# Tuning a minibinder against an LXG domain, one mutation at a time

The target is an LXG domain-containing protein from Chloroflexota, possibly just one domain of it: MVEKVEGFYEKIVGDTGTLRNLLSKIPGLSGYMERGRRREADQLLRDTITGRLEQVRLSYSTAFQAVSRDIFLAMDYAEQMGRADNLLMGLIGKIKDAPVGYAGFFSAIDVDAEDLARLYSFDEQMLNHSDQIGAEVDALNKAVADGGDLGQALTALTTSLLDANETFNSRQEVLNGIK

The starting design is a 74-residue minibinder: MKNLFFDLFLKILKKIQKYLKSSKGSGKNKDEREREKKIIKKFLRYVIRYAHSNFSDDERAEILKEIRKVKEKL

The two are predicted to dock like this:
């Protein structure tokens, strides 16, 4: 089933690596795509990315709770930690509120294979960002536990959150161009 | 999405109140007390900005109430 979908995509656009990565990481996605259920596939992709980011945010709040045991440490890092949380909340909200690429609401709008490939490329990039952000929150939690460099960990996290937000904004620009 | 920092900021603000109450007359020198006041004031300004942008009206009112209590103890 996955190979059949990949073969069709490769024949049209000449690169199946992005689709293979998405299909391998998101159970059920291939079934929706094989049946032509594009709205359900898009929603599953978004739910997967936002679900991962929401779990990362819960892990992030654990780090802040641990920092809060030392009130001066908490006060020193509150601004960096609050900014990172705002960027993460903003990113989750943007992904949830984004227009569906080929939803039933736009049933008169055609999305050809090239445009679909561009959308999946951005969604793969967003999935990769979610993994990186998760890893950086794990590194932050380790720094809190071990007395490591919280400033460096938060800077890395904030940089990745800014990059992810920029990737999503670029996705929206591509969607606007499809109109 | 629920803002996870509301409960944490309330907890921190209440801990600062307890700290200030227990630290008066502790024998700390003037320079140390002034540095601590500066850190606390900077944090309060940030929490006010955060609450304005991120908390509901009820959440913001509760945070501002605790901030006022901290300011009174400074």
């Amino acid at each position: 089933m996955v190979e059949k979908v990949e073969g069709f995509y490769e024949k049209i656009v000449g690169d199946t690596g992005t689709l293979r990565n998405l299909l391998s990481k998101i159970p059920g996605l291939s079934g929706y795509m094989e049946r032509g259920r594009r709205r359900e596939a898009d929603q599953l992709l978004r739910d997967t990315i936002t679900g991962r980011l929401e779990q990362v945010r819960l892990s992030y709040s654990t780090a802040f709770q641990a920092v809060s045991r030392d009130i001066f440490l908490a006060m020193d890092y509150a601004e960096q930690m609050g900014r990172a949380d705002n960027l993460l909340m903003g990113l989750i909200g943007k992904i949830k509120d984004a227009p569906v690429g080929y939803a039933g609401f736009f049933s008169a709008i055609d999305v050809d294979a090239e445009d679909l490939a561009r959308l999946y490329s951005f969604d793969e990039q967003m999935l990769n960002h979610s993994d990186q952000i998760g890893a950086e929150v794990d590194a932050l939690n380790k720094a809190v536990a071990d007395g490591g460099d919280l400033g460096q960990a938060l800077t890395a996290l904030t940089t990745s959150l800014l990059d992810a937000n920029e990737t999503f904004n670029s996705r929206q620009e591509v969607l606007n161009g499809i109109k | 999405m629920k803002n996870l920092f509301f409960d944490l900021f309330l907890k921190i603000l209440k801990k600062i109140q307890k700290y200030l109450k227990s630290s008066k007359g502790s024998g700390k020198n003037k320079d140390e007390r002034e540095r601590e006041k500066k850190i606390i004031k900077k944090f309060l300004r940030y929490v006010i900005r955060y609450a304005h942008s991120n908390f509901s009206d009820d959440e913001r009112a509760e945070i501002l109430k605790e901030i006022r209590k901290v300011k009174e103890k400074l």

The site is a helical stretch of the target running from Arg57 to Ile92. Nonpolar side chains such as Phe64, Ile71, Phe72 and Met75 lie among polar and charged ones such as Ser68, Glu79 and Asp85. The binder meets this surface with its first two helices.

Every structure and binding outcome here is a computed prediction, not a laboratory measurement. Each mutant is built on, and compared with, the best design so far, called the baseline.

## Mutant 1: E36V

Q: What happens when the binder's Glu36, in helix 2, becomes valine?

A: E36V is predicted to be neutral, so the baseline stays. Valine rests against the target's Phe72 as glutamate does, while the binder's Ile39 loses touch with that ring. A more hydrophobic side chain here brings no evident gain.

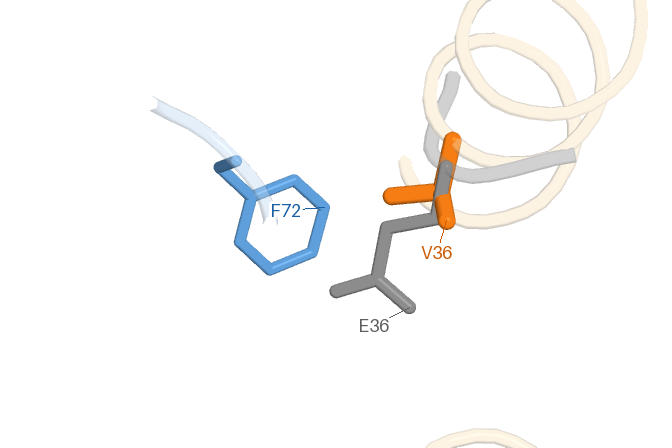
E36V beside the target's Phe72, with the old side chain in gray, the new one in orange and target residues in blue. Throughout, dashed lines are the polar contacts of just the one model drawn; the description keeps to bonds found in a majority of the models.

## Mutant 2: M1Y

Q: How does tyrosine fare in place of Met1, at the binder's N-terminus?

A: M1Y is predicted to bind far worse. Methionine only grazes the target's Met89, yet with tyrosine the binder has no reliable placement. A rigid ring may fit poorly here, but so light a contact does not explain so large a loss.

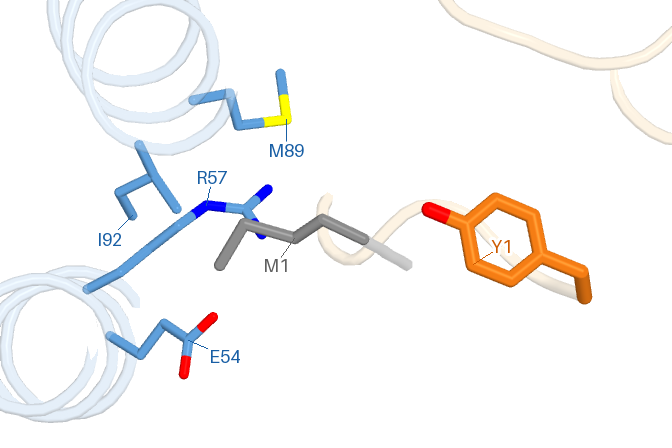
M1Y laid onto the baseline's pose, near the target's Glu54, Arg57, Met89 and Ile92.

## Mutant 3: R49N

Q: What does swapping Arg49 in helix 2 for asparagine do?

A: R49N ranks about level with the baseline and is not kept. Neither side chain makes a lasting contact with the target, which probably explains why length and charge matter little here.

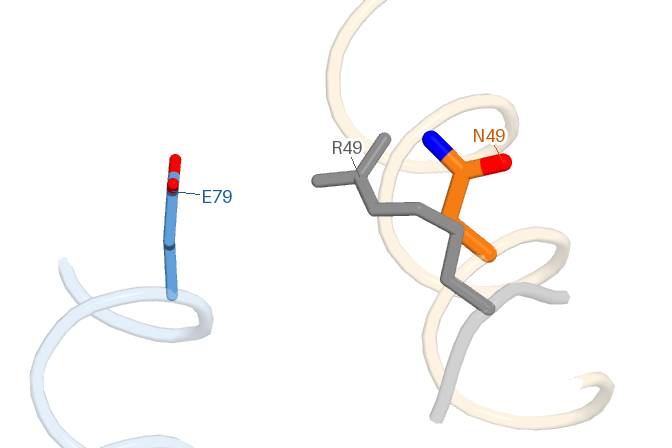
R49N and the target's Glu79.

## Mutant 4: Y46K

Q: What if Tyr46 in helix 2 becomes lysine?

A: The modelled interaction gets weaker with Y46K. Tyrosine lies across the target's Ala78 and Glu79. Lysine keeps only Glu79, without forming a salt bridge, and a new contact between the binder's Ile16 and the target's Ile71 does not compensate. The broad ring seems more useful than a complementary charge.

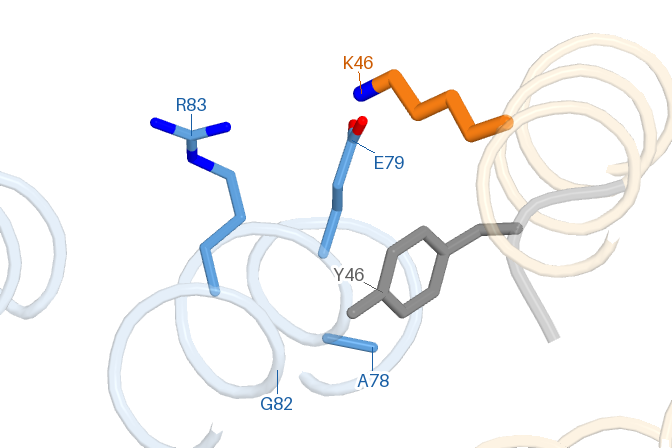
Y46K with the target's Ala78, Glu79, Gly82 and Arg83.

## Mutant 5: L4Q

Q: How does the binder respond to glutamine at Leu4, early in helix 1?

A: L4Q is predicted to be strongly deleterious. Leucine sits against the target's Ser61, whereas the mutant settles into no dependable pose. Burying a polar amide in place of a hydrocarbon may be costly, even beside a serine.

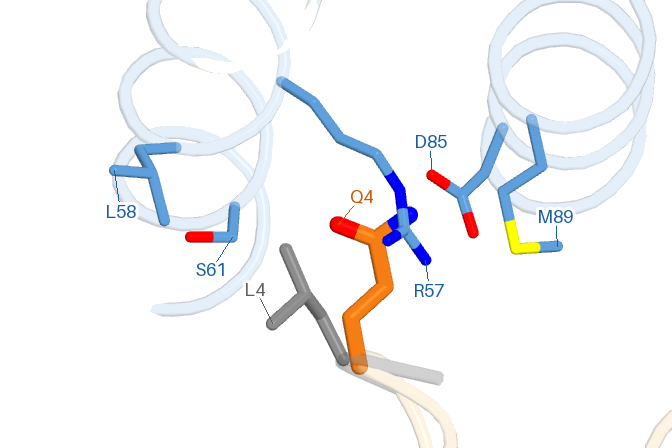
L4Q laid onto the baseline's pose, among the target's Arg57, Leu58, Ser61, Asp85 and Met89.

## Mutant 6: Y19E

Q: What comes of changing Tyr19 in helix 1 to glutamate?

A: Y19E ranks lower. Tyrosine covers the target's Ile71 and Phe72, and with glutamate the binder's placement becomes uncertain. A shorter, negatively charged side chain is probably a poor cover for these greasy residues.

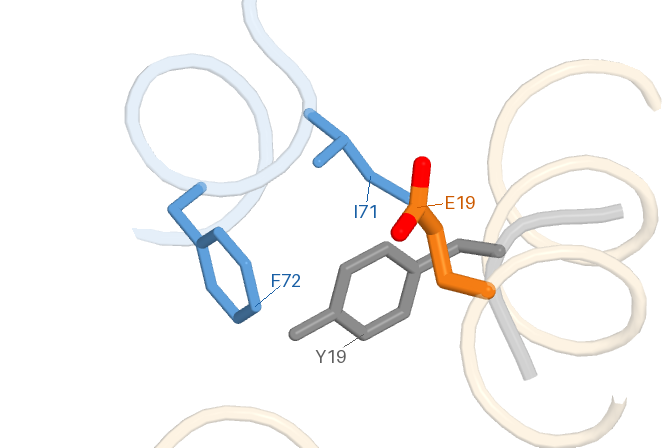
Y19E by the target's Ile71 and Phe72.

## Mutant 7: Y19R

Q: What comes of changing Tyr19 to arginine?

A: Y19R leaves predicted binding about the same, and the baseline stands. Arginine reaches both Ile71 and Phe72 on the target, just as tyrosine does. Its long chain and flat guanidinium group can apparently stand in for a ring where glutamate cannot.

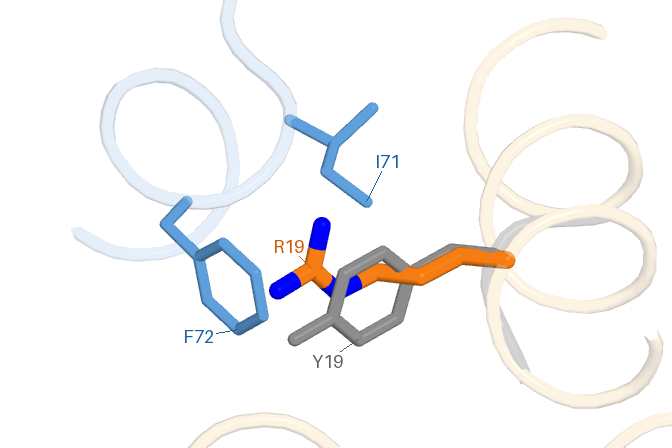
Y19R by the target's Ile71 and Phe72.

## Mutant 8: F43M

Q: What is the effect of methionine at Phe43, in helix 2?

A: The modelled interface deteriorates sharply with F43M. Phenylalanine nestles against the target's Met75 and Ala78, while the mutant cannot be placed with confidence. Methionine is hydrophobic too, so the ring's shape or rigidity probably matters.

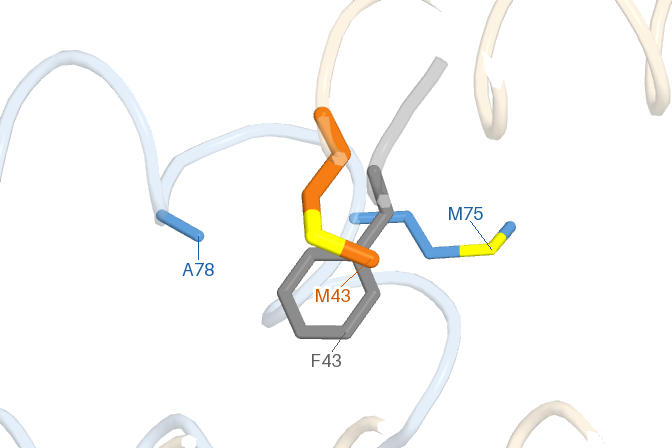
F43M at the target's Met75 and Ala78.

## Mutant 9: Y46R

Q: How does arginine do in place of Tyr46?

A: Y46R is predicted to bind worse. Tyrosine's packing on the target's Ala78 and Glu79 gives way to an uncertain pose. As with lysine, a flexible, positive side chain seems a poor trade for the ring, despite the acid nearby.

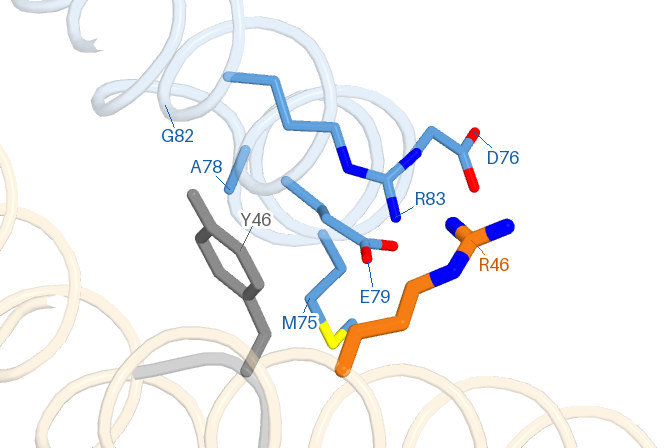
Y46R near the target's Met75, Asp76, Ala78, Glu79, Gly82 and Arg83.

## Mutant 10: E36K

Q: What happens when Glu36 becomes lysine?

A: E36K is predicted to be beneficial and becomes the new baseline. Lysine keeps the contact with the target's Phe72, and the binder's Ile40 now joins in. Since valine is neutral, losing the negative charge seems insufficient by itself. Lysine's reach or positive charge may suit the ring's surroundings better.

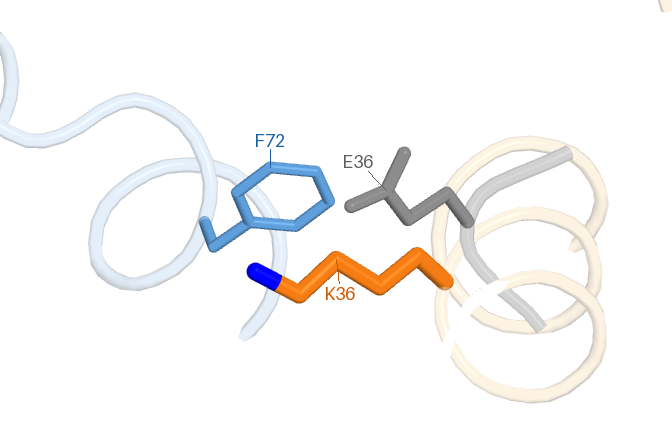
E36K beside the target's Phe72.

## Mutant 11: Y50S

Q: What does trimming Tyr50 in helix 2 to serine do?

A: Y50S is predicted to be neutral and is not carried forward. Tyrosine leans on the target's Gly82, while serine makes no steady contact. That piece of packing appears to contribute little.

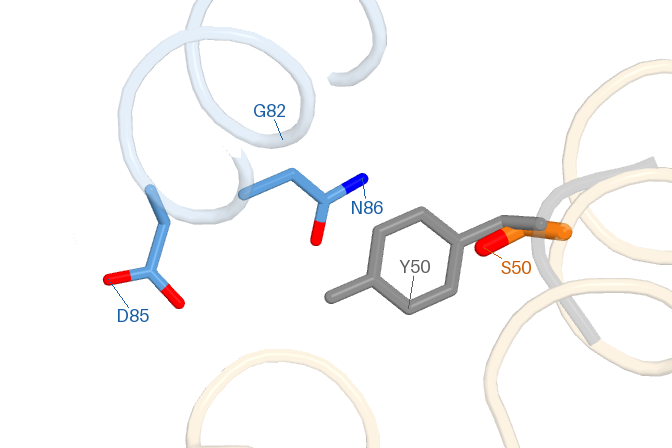
Y50S with the target's Gly82, Asp85 and Asn86.

## Mutant 12: F43W

Q: What is the effect of tryptophan at Phe43?

A: F43W ranks far lower. Tryptophan still touches the target's Met75 but loses Ala78, and the binder's Ile39 comes away from both Phe72 and Met75. The larger ring may disturb the fit of helix 2, so being aromatic is not enough.

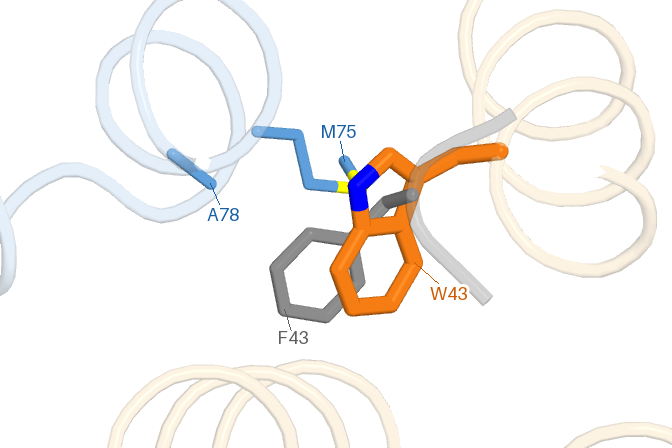
F43W at the target's Met75 and Ala78.

## Mutant 13: F5M

Q: What if Phe5 in helix 1 becomes methionine?

A: With F5M the modelled interaction gets stronger, and the mutation joins E36K in the baseline. Methionine retains phenylalanine's contacts with the target's Phe64, Met81 and Gly82 but drops Asp85. A slimmer, flexible chain may fill this spot without crowding the charged aspartate.

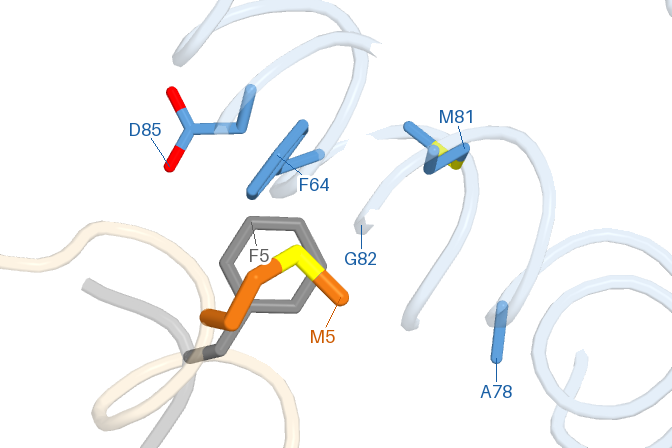
F5M among the target's Phe64, Ala78, Met81, Gly82 and Asp85.

## Mutant 14: F43T

Q: What is the effect of threonine at Phe43?

A: F43T is predicted to bind much worse. Threonine keeps the target's Met75 but not Ala78, and the binder's Ile39 loses Phe72. With smaller, larger and more flexible replacements all ranking far lower, this spot seems closely matched to phenylalanine.

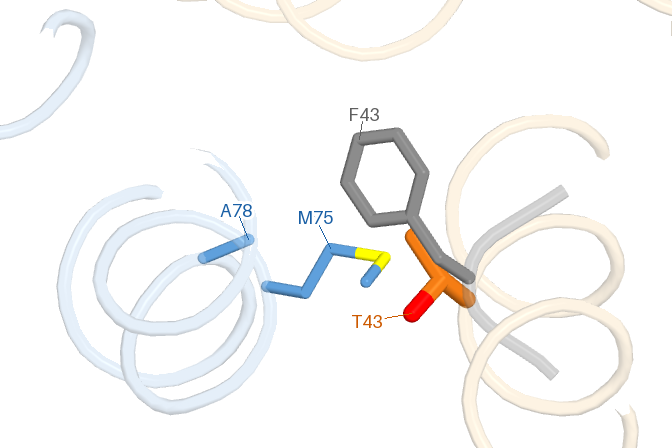
F43T at the target's Met75 and Ala78.

## Mutant 15: L8H

Q: How does histidine fare in place of Leu8, in helix 1?

A: The modelled interface improves, so L8H enters the baseline alongside F5M/E36K. Leucine touches the target's Phe64 and Ser68, and histidine only Phe64. The imidazole ring may pair well with that aromatic neighbor, though the contacts alone do not explain the gain.

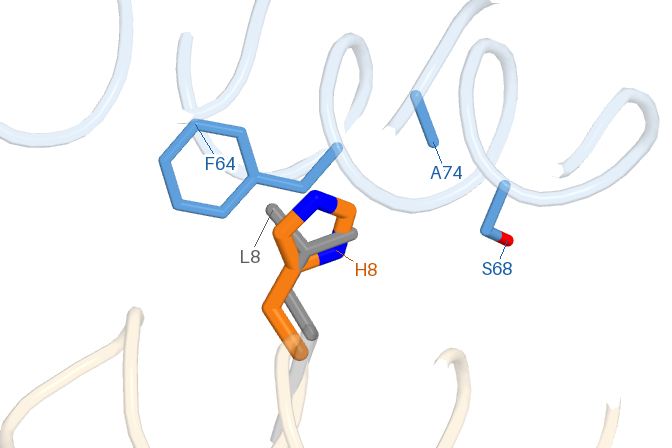
L8H with the target's Phe64, Ser68 and Ala74.

## Mutant 16: N3I

Q: What does isoleucine do at Asn3, in the loop before helix 1?

A: N3I makes no real difference to predicted binding and is set aside. Asparagine just brushes the target's Arg57 and Met89, and isoleucine holds no stable contact. Hydrophobicity presumably adds little without a surface to rest on.

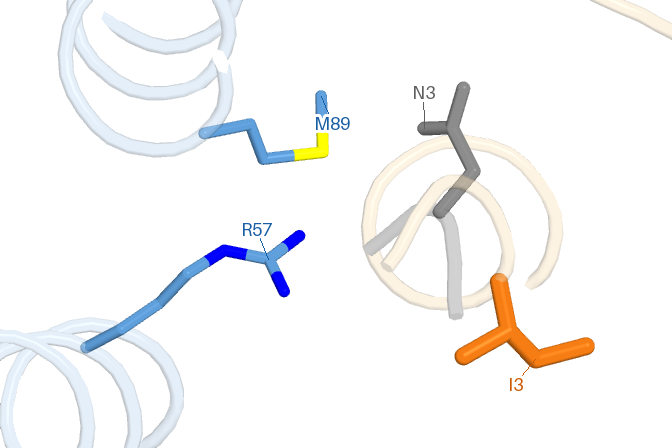
N3I near the target's Arg57 and Met89.

## Mutant 17: F43M

Q: What is the effect of methionine at Phe43 now that the baseline carries F5M/L8H/E36K?

A: F43M is again predicted to be strongly deleterious. Phenylalanine's seat on the target's Met75 and Ala78 gives way to an unreliable pose. The gains elsewhere do not appear to make this ring dispensable.

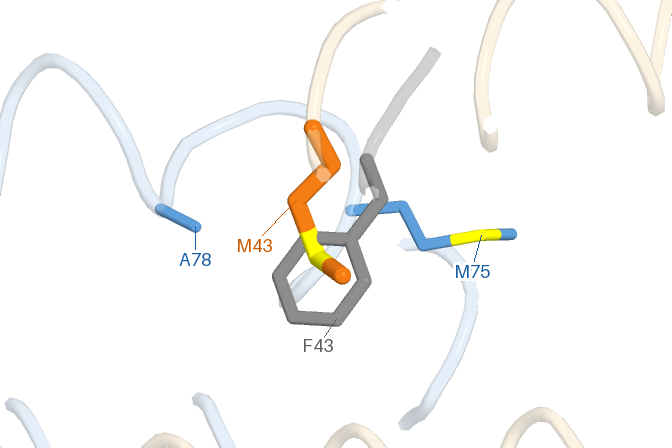
F43M shown with the target's Met75 and Ala78.

## Mutant 18: I40F

Q: What happens when Ile40 in helix 2 becomes phenylalanine?

A: I40F ranks about the same, leaving the baseline unchanged. Both side chains contact the target's Phe72 and Met75, and the mutant adds a contact between the binder's Lys11 and the target's Ser68. There seems to be room for a ring, but no reward for it.

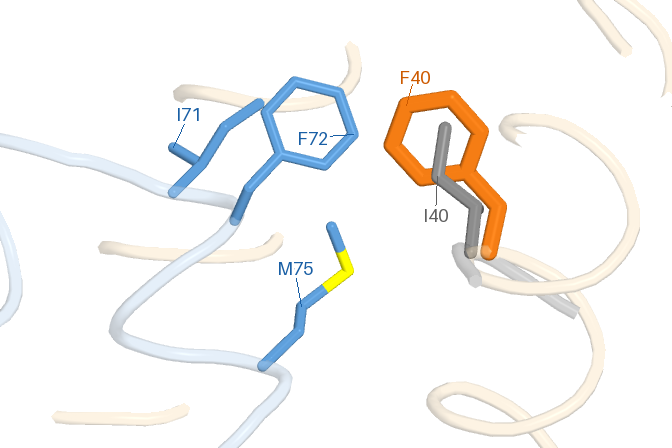
I40F with the target's Ile71, Phe72 and Met75.

## What this target wants from a binder

The best design carries F5M/L8H/E36K and is predicted to bind far better than the start, with a confidently modelled interface: MKNLMFDHFLKILKKIQKYLKSSKGSGKNKDERERKKKIIKKFLRYVIRYAHSNFSDDERAEILKEIRKVKEKL

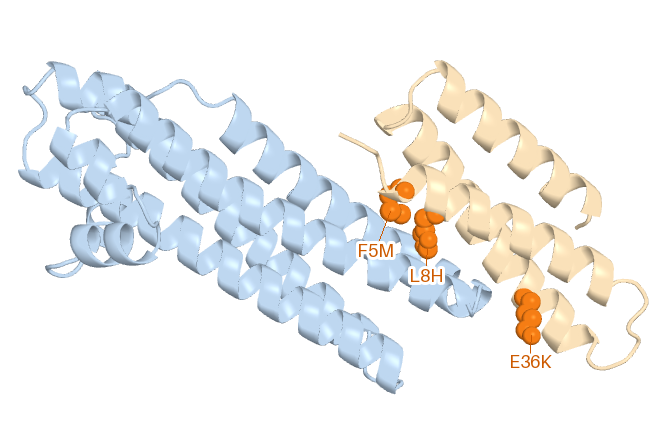
The final complex, with the target in pale blue, the binder in pale orange and the side chains changed from the start as orange spheres.

The predictions favor a largely nonpolar interface in which shape matters. On helix 2, they favor Phe43 over the target's Met75 and Ala78, ahead of methionine, tryptophan or threonine, and Tyr46 over Ala78 and Glu79, ahead of lysine or arginine. Around the target's Phe72, they prefer lysine at binder position 36 and accept isoleucine or phenylalanine at 40. The binder's Ile12, Ile16 and Ile39 add nonpolar packing and Lys15 hydrogen-bonds to the backbone of the target's Ser68, though none of these is mutated here.

On helix 1, the predictions favor Leu4, Met5 and His8 gathered around the target's Phe64, with a long side chain such as tyrosine or arginine at 19 covering Ile71 and Phe72. They weigh against glutamine at 4 and glutamate at 19. They also disfavor tyrosine at position 1, where methionine ends up against the target's Arg57, Met89 and Ile92.

Binder positions 3, 49 and 50 look more forgiving. In the final model, Arg49 forms a salt bridge with the target's Glu79 and Tyr50 hydrogen-bonds to Asn86, but replacing either is predicted to be neutral on earlier baselines. Overall, the predictions favor side chains that fit the target's hydrophobic patches over those that merely add bulk or a complementary charge.